Mutating a nanobody against the RecQ HRDC domain

The target is the HRDC domain of the ATP-dependent DNA helicase RecQ from Bacillus subtilis.

Target sequence: ITENDELFERLRMVRKEIAAEQGVPPFVVFSDQTLKEMSGKQPVNDDELLSIKGVGEQKRAKYGRLFLQEIQAYARMTD

Starting nanobody, numbered sequentially along the chain: QVQLVESGGALVQPGGSLRLSCAASGFTSSIRIMRWYRQAPGKEREWVAAITLGLGRTTYEDSVKGRFTISRDDARNTVYLQMNSLKPEDTAVYYCAAGSSIFLLFDPDERLYQHWGQGTQVTVSS

Structure prediction before any mutation:
């Protein structure tokens, strides 16, 4: 799976904003490895997101929509 | 204490454009999201668009998507609603509201927004 460095950095910014609001370290939201896999696979719905290692139902429900929105926005920008 | 003041409402012809502003003042550091609502006479208030104040992520109600654009000016603590291709059904009092969590981007429940402006009237009529 080919990582996408630009999307990865965008996902790291989403993670940073969530972590700051929740008062937790960024890895509590998602690890770098999880975000790198997201950047390569570019999931666009909940089922695809759940296929990413490190994404369970609780994290999908809590954080998933913000990450999916960013991936979808990135895809529209690169069309 | 947060204060929100809307401006820019006017009478315009169908097909016209308007730009609404929502200026925030007071203890604004807790504001993480701004959302526009509108309420037509005799109808329930409905959400229109929202923007997060960190990454600037936006969402739009389906009937305005492609016609309205929400944006921000962090230096002025101001959020804008650019309204194009206006229709008579866009006639309403437009309100801005502020919330304390970016997770509200997907939750337009009015009870979750702590701060509200007084509204600005937009009338679309020939």
């Amino acid at each position: 799976i080919t990582e996408n460095d630009e999307l990865f950095e965008r996902l790291r910014m989403v993670r940073k904003e969530i972590a700051a609001e929740q008062g937790v370290p960024p890895f509590v939201v998602f690890s770098d490895q999880t975000l790198k896999e997201m950047s390569g696979k570019q999931p666009v719905n909940d089922d695809e997101l759940l296929s990413i290692k490190g994404v369970g139902e609780q994290k999908r429900a809590k954080y998933g929509r913000l990450f999916l929105q960013e991936i979808q926005a990135y895809a529209r920008m690169t069309d | 204490q947060v204060q929100l003041v809307e401006s820019g409402g006017a009478l315009v012809q169908p097909g016209g454009s308007l730009r609404l502003s929502c200026a925030a003042s007071g203890f604004t550091s807790s504001i993480r999201i701004m959302r526009w609502y509108r309420q037509a006479p005799g109808k329930e208030r409905e959400w229109v668009a929202a923007i997060t104040l960190g990454l600037g992520r936006t969402t739009y109600e389906d009937s305005v998507k492609g016609r309205f654009t929400i944006s921000r000016d962090d230096a002025r603590n101001t959020v804008y609603l650019q309204m194009n291709s206006l229709k008579p059904e866009d006639t309403a009092v437009y309100y801005c509201a502020a919330g304390s969590s970016i997770f509200l981007l997907f939750d337009p429940d009015e009870r979750l927004y702590q701060h509200w402006g007084q509204g600005t009237q937009v009338t679309v009529s020939s």

Every structure and every effect on binding described here comes from computation, not experiment.

What's the likely effect of R57M, in the binder's CDR2? Likely a large gain in binding. The arginine forms a salt bridge with the target's E70, but it also brings its positive charge close to the target's R10. Methionine gives up the salt bridge and lies against the target's L66 and Q69. Relief from repulsion, together with a flexible nonpolar chain beside a leucine, seems to be worth more than the lost ion pair. This mutant becomes the current lead.

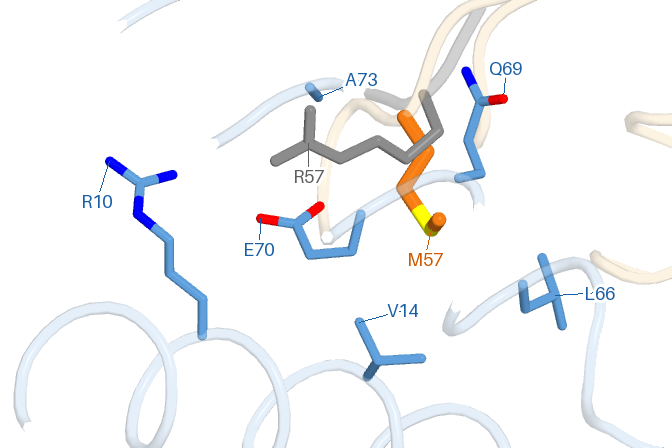
R57M with target residues including R10, L66, Q69 and E70; the old side chain is gray, the new one orange and the target's residues blue. Dashes in these pictures mark polar contacts in a single prediction; some don't hold up in repeat predictions, and the text doesn't count them.

Would the F106Y mutant, changed in CDR3, outcompete the current lead for the target? No, it is predicted to lose by a wide margin. The phenylalanine rests against the target's R65, L66 and Q69. Tyrosine adds only a hydroxyl, yet the binder can no longer be placed reliably on the target. Burying that polar group may be costly, though there are no trustworthy new contacts to confirm it. We keep F106.

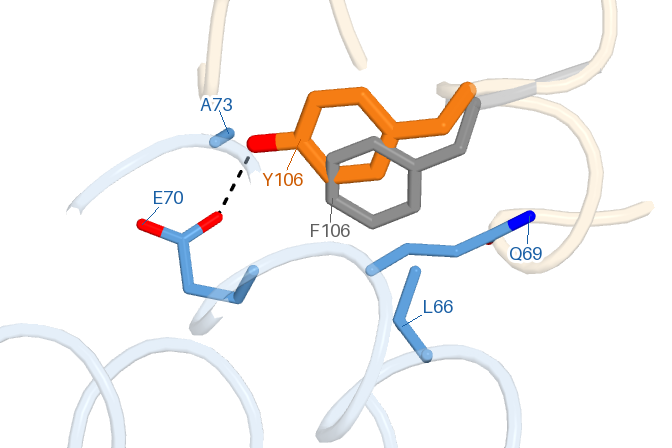
F106Y with the target's L66, Q69, E70 and A73, the old binder laid onto the new pose.

Can you tell me whether I33A in CDR1 and S100R in CDR3 together improve affinity? No, predicted affinity is steady. Binder position 33 has no lasting contact with the target as either residue, and position 100 only grazes the target's E21, even as arginine. Elsewhere, the binder's M57 picks up the target's E70 while its F103 loses the target's Q22. Neither mutation is kept.

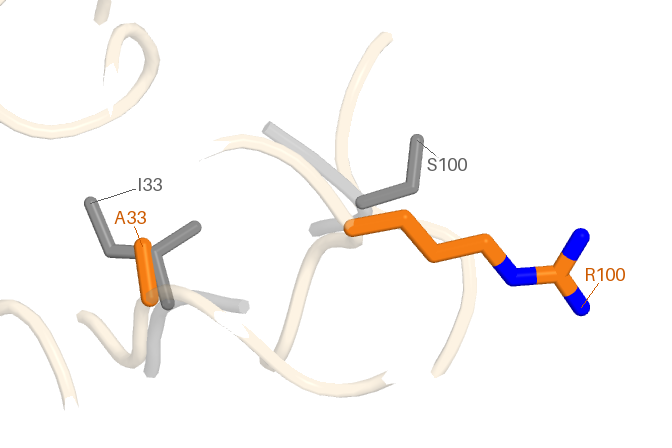
S100R and I33A, with no target residue close enough to be drawn.

What should we expect from R32K in CDR1 combined with G54K in CDR2? A predicted gain in binding. The binder's R32 forms a salt bridge with the target's E17, whereas K32 only brushes E17 and the neighbouring E21. Meanwhile binder position 54 goes from a glycine with no settled contact to a lysine lying against E17, and M57 gains contact with the target's E70. A long, positive side chain plausibly suits this acidic patch, but the two mutations arrive together and neither can take the credit alone. Both enter the current lead.

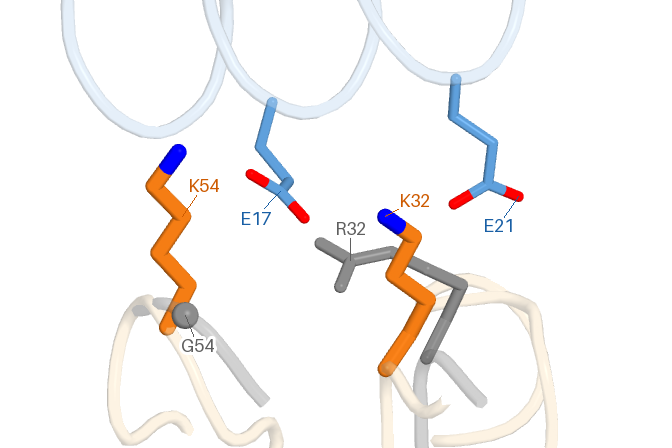
R32K and G54K beside the target's E17 and E21.

Would P108S, in CDR3, give a mutant that outcompetes the current lead? Plausibly not; they look evenly matched in the prediction. Neither proline nor serine holds on to the target here. The binder's M57 and F106 lose touch with the target's E70 and Q69 respectively, at no evident cost. P108 stays.

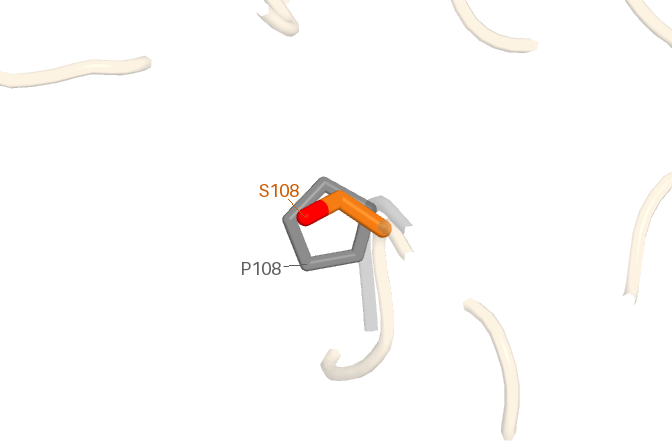
P108S, with no target residue near enough to be drawn.

Could you say whether F106Q improves this binder's affinity? No, predicted affinity drops. Glutamine still lies against the target's R65 and makes a hydrogen bond to Q69, but it lacks the ring's contact with L66. The surroundings shift too: the binder's L105 reaches the target's L66, its M57 trades the target's Q69 and E70 for V14, and its K65 approaches the like charge of the target's R76. The hydrogen bond apparently does not repay the loss of a broad nonpolar face, and F106 stays.

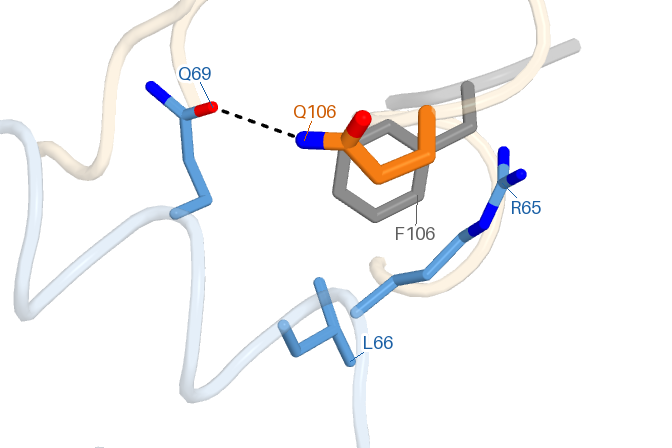
F106Q with the target's R65, L66 and Q69.

What's the likely effect of K32N? Likely no real change in binding. The lysine skims the target's E17 and E21, and the shorter, neutral asparagine skims only E21. This suggests that the current lead has little need of a positive charge at position 32. The lysine remains.

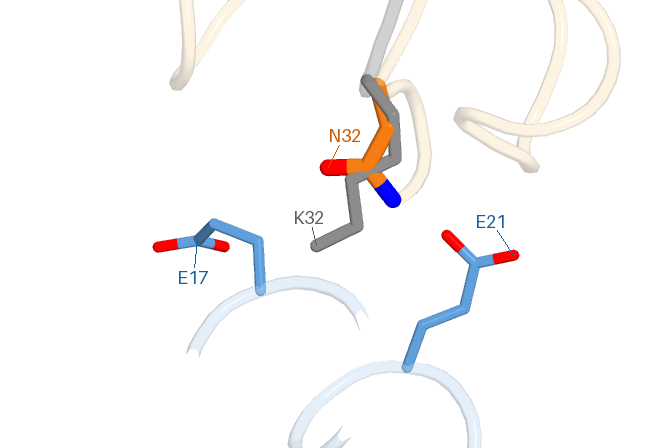
K32N near the target's E17 and E21.

Would a mutant with G99A and S100R, both in CDR3, beat the current lead to the target? Plausibly not; the two are predicted to be about level. Binder position 99 makes no persistent contact before or after, and arginine at 100 again only brushes the target's E21. An opposite charge in the neighbourhood does not guarantee a salt bridge. The binder's M57 also slips off the target's E70, and we keep neither mutation.

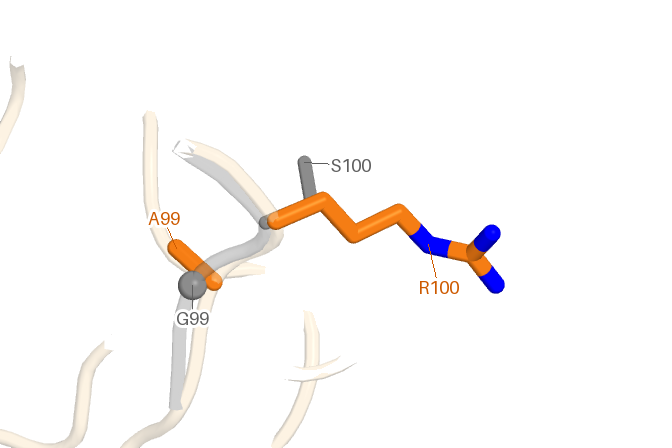
S100R and G99A, with no target residue within drawing distance.

Can anyone tell me whether I33V with S100P improves affinity? Yes, predicted affinity improves slightly. The contacts do not explain why: valine, like isoleucine, has no stable hold on the target, and proline grazes the target's E21 as serine does. Proline restricts the backbone and might steady the loop just ahead of the binder's S101, I102 and F103, but its effect is not separated from that of valine. Both mutations join the current lead.

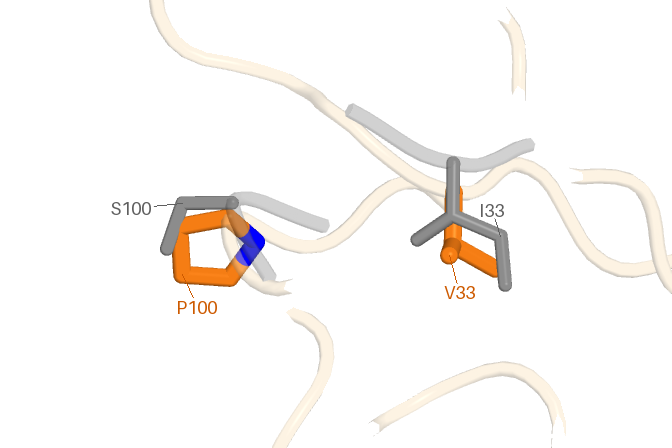
S100P and I33V, with no target residue close enough to be drawn.

What is M57L likely to do? Binding is expected to stay much the same. In the current lead, methionine spans the target's V14, L66, Q69 and E70, while the shorter, branched leucine reaches only Q69 and E70. The binder's F103 also loses the target's Y63. Position 57 seems to accept either of these medium-sized nonpolar side chains despite the difference in reach. We continue with methionine.

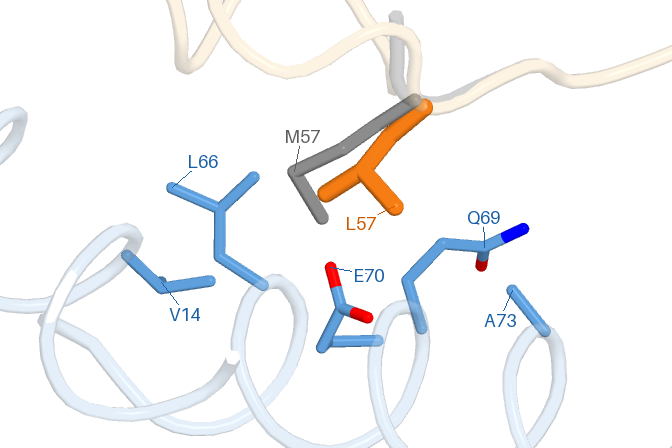
M57L with the target's V14, L66, Q69, E70 and A73.

Would M57L paired with F103L, in CDR3, outcompete the current lead? No, it is predicted to lose heavily. The F103 ring fits among the target's I18, E21, Y63 and L66, bridging two helices, whereas leucine there touches only L66. The binder's L57 again meets the target's Q69 and E70. Its K54 and L55 stop packing against the target's E17, although K54 forms a salt bridge with it instead, and its L105 reaches the target's L66. Since M57L alone changes little, the loss probably comes from removing the ring. The pair is dropped.

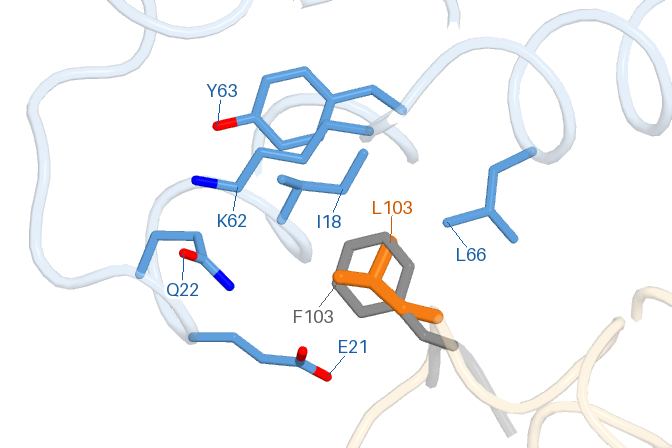
F103L among the target's I18, E21, Q22, K62, Y63 and L66.

Would you say that M57Y together with F106E improves affinity? No, predicted affinity drops sharply. Both original residues lie against the target's L66 and Q69, and with both replaced no dependable bound arrangement emerges. Tyrosine may be too bulky, and glutamate would put a charge where a ring covers a leucine, but we cannot divide the blame. The current lead is unchanged.

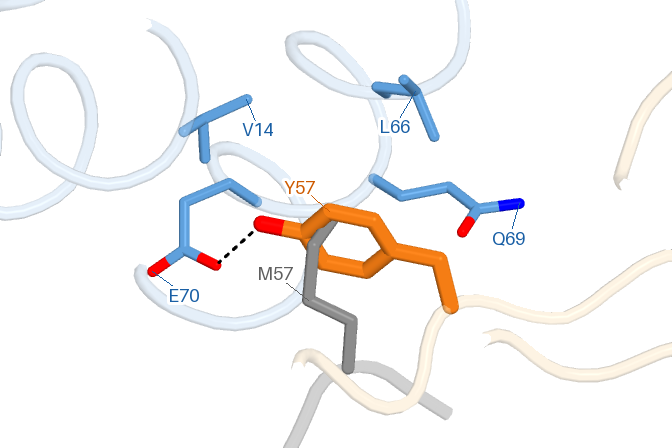
M57Y with the target's V14, L66, Q69 and E70.

What's the likely effect of I102R and F103Y, neighbours in CDR3? Likely a large loss in binding. The binder's I102 sits against the target's E17 and L66, with its backbone hydrogen-bonded to E21, and F103 fills the adjoining space. The mutant's position on the target is too uncertain for us to read its contacts. A charge and a hydroxyl may suit this partly nonpolar surface poorly, though either could be responsible. Neither is kept.

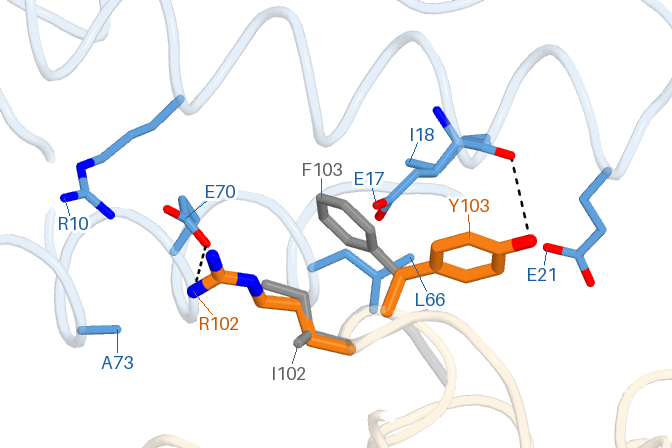
F103Y and I102R with target residues including E17, I18, E21 and L66, the old binder laid onto the new pose.

Would a mutant carrying M57L and F103A outcompete the current lead? No, it is expected to fall far behind. Alanine has only a methyl group, so it abandons the target's I18, Y63 and L66 and scarcely reaches E21. The binder's L57 makes the same contacts as it does alone, and a new salt bridge from its K54 to the target's E17 does not rescue the design. With M57L tolerated by itself, the missing ring is again the probable cause. We keep M57 and F103.

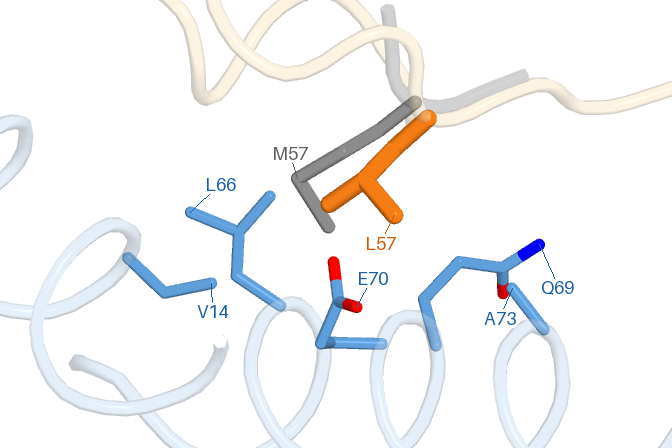
M57L beside the target's V14, L66, Q69, E70 and A73.

Can you tell me whether P100K with Q114P, both in CDR3, improves affinity? No, computed affinity holds steady. Binder position 100 still only skims the target's E21, and position 114 has no regular contact either way. The binder's K32 gains a salt bridge with E21 while its K54 stops resting on the target's E17, changes that may offset each other. Proline at 100 thus looks dispensable, at least in this pairing, but the current lead stands.

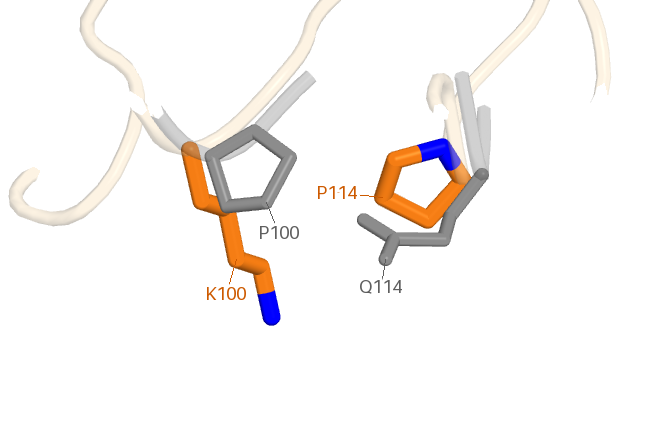
P100K and Q114P, with no target residue near enough to be drawn.

What would you expect from I102Y with F103E? A large predicted loss in binding. Tyrosine keeps the isoleucine's contacts, adding a hydrogen bond to the target's E17 and packing against E21. Glutamate forms a salt bridge with the target's R65 but makes none of the ring's contacts. The binder's L55 and M57 also lose the target's M13 and E70 respectively, and its S101 loses a hydrogen bond to E21. New polar interactions seem a poor exchange for nonpolar packing here, although either mutation may contribute. Both are dropped.

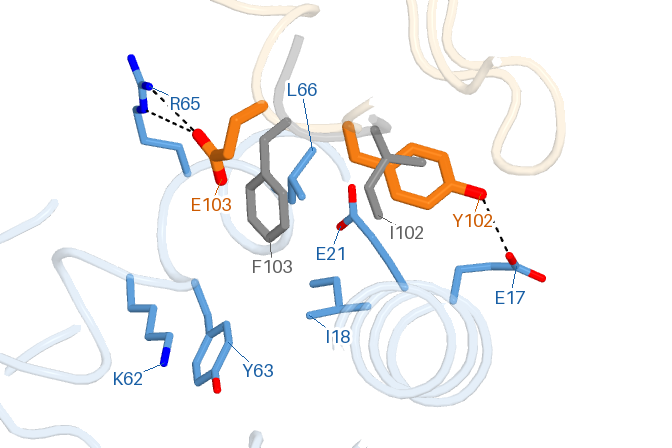
I102Y and F103E with target residues including E17, I18, E21, Y63, R65 and L66.

Would T58Q, in CDR2, combined with I102Y outcompete the current lead? No, it is predicted to lose by a long way. The binder's T58 and I102 make backbone hydrogen bonds to the target's Q69 and E21 respectively. Such bonds can in principle survive a change of side chain, yet this mutant finds no convincing placement, so contacts cannot explain the loss. Tyrosine at 102 appears in two poorly performing pairs, which casts suspicion on it without isolating it. Neither mutation is kept.

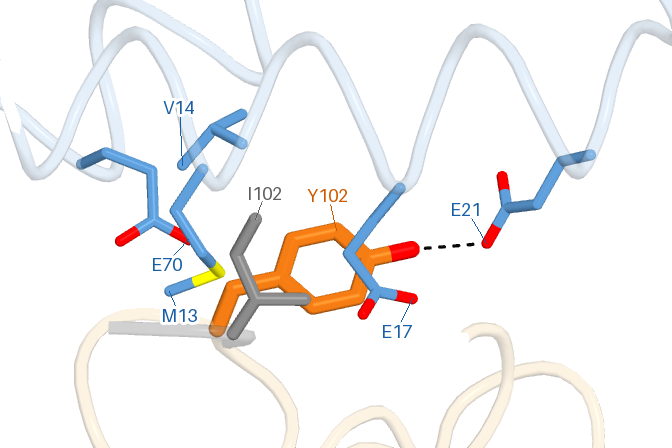
I102Y with the target's M13, V14, E17, E21 and E70, the old binder laid onto the new pose.

The best design overall therefore carries R32K, I33V, G54K, R57M and S100P. It is predicted to bind far better than the starting nanobody, and its interface is modelled with confidence.

Final sequence: QVQLVESGGALVQPGGSLRLSCAASGFTSSIKVMRWYRQAPGKEREWVAAITLKLGMTTYEDSVKGRFTISRDDARNTVYLQMNSLKPEDTAVYYCAAGPSIFLLFDPDERLYQHWGQGTQVTVSS

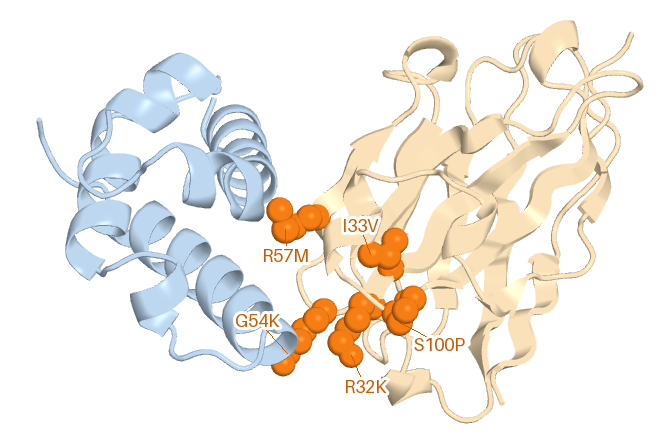
The whole final complex, with the target pale blue, the binder pale orange and the side chains that differ from the start as orange spheres.

So what does this target want from a binder? The predictions favor nonpolar side chains from CDR2 and CDR3 gathered around the target's L66 and the helix next to it. In CDR3 they favor phenylalanine at 103, reaching the target's I18, E21, Y63 and L66, and phenylalanine at 106, against its R65, L66 and Q69. The binder's I102 adds packing, and its backbone joins S101 in hydrogen bonding to the target's E21. In CDR2 they favor methionine or leucine at 57, alongside L55 on the target's M13, V14 and E17 and the T58 backbone on the target's Q69. Lysine at binder position 54, against E17, belongs to a favorable pair of mutations, while positions 32, 33, 99, 100, 108 and 114 appear fairly tolerant.

The predictions disfavor arginine at binder position 57, near the target's R10, a smaller side chain at 103, and a polar replacement at 106, even one as modest as tyrosine. Polar residues at 103 and larger or charged ones at 102 also look risky, though that evidence comes only from paired mutations. At these central positions, a salt bridge or hydrogen bond gained at the expense of nonpolar packing is predicted to be a losing trade.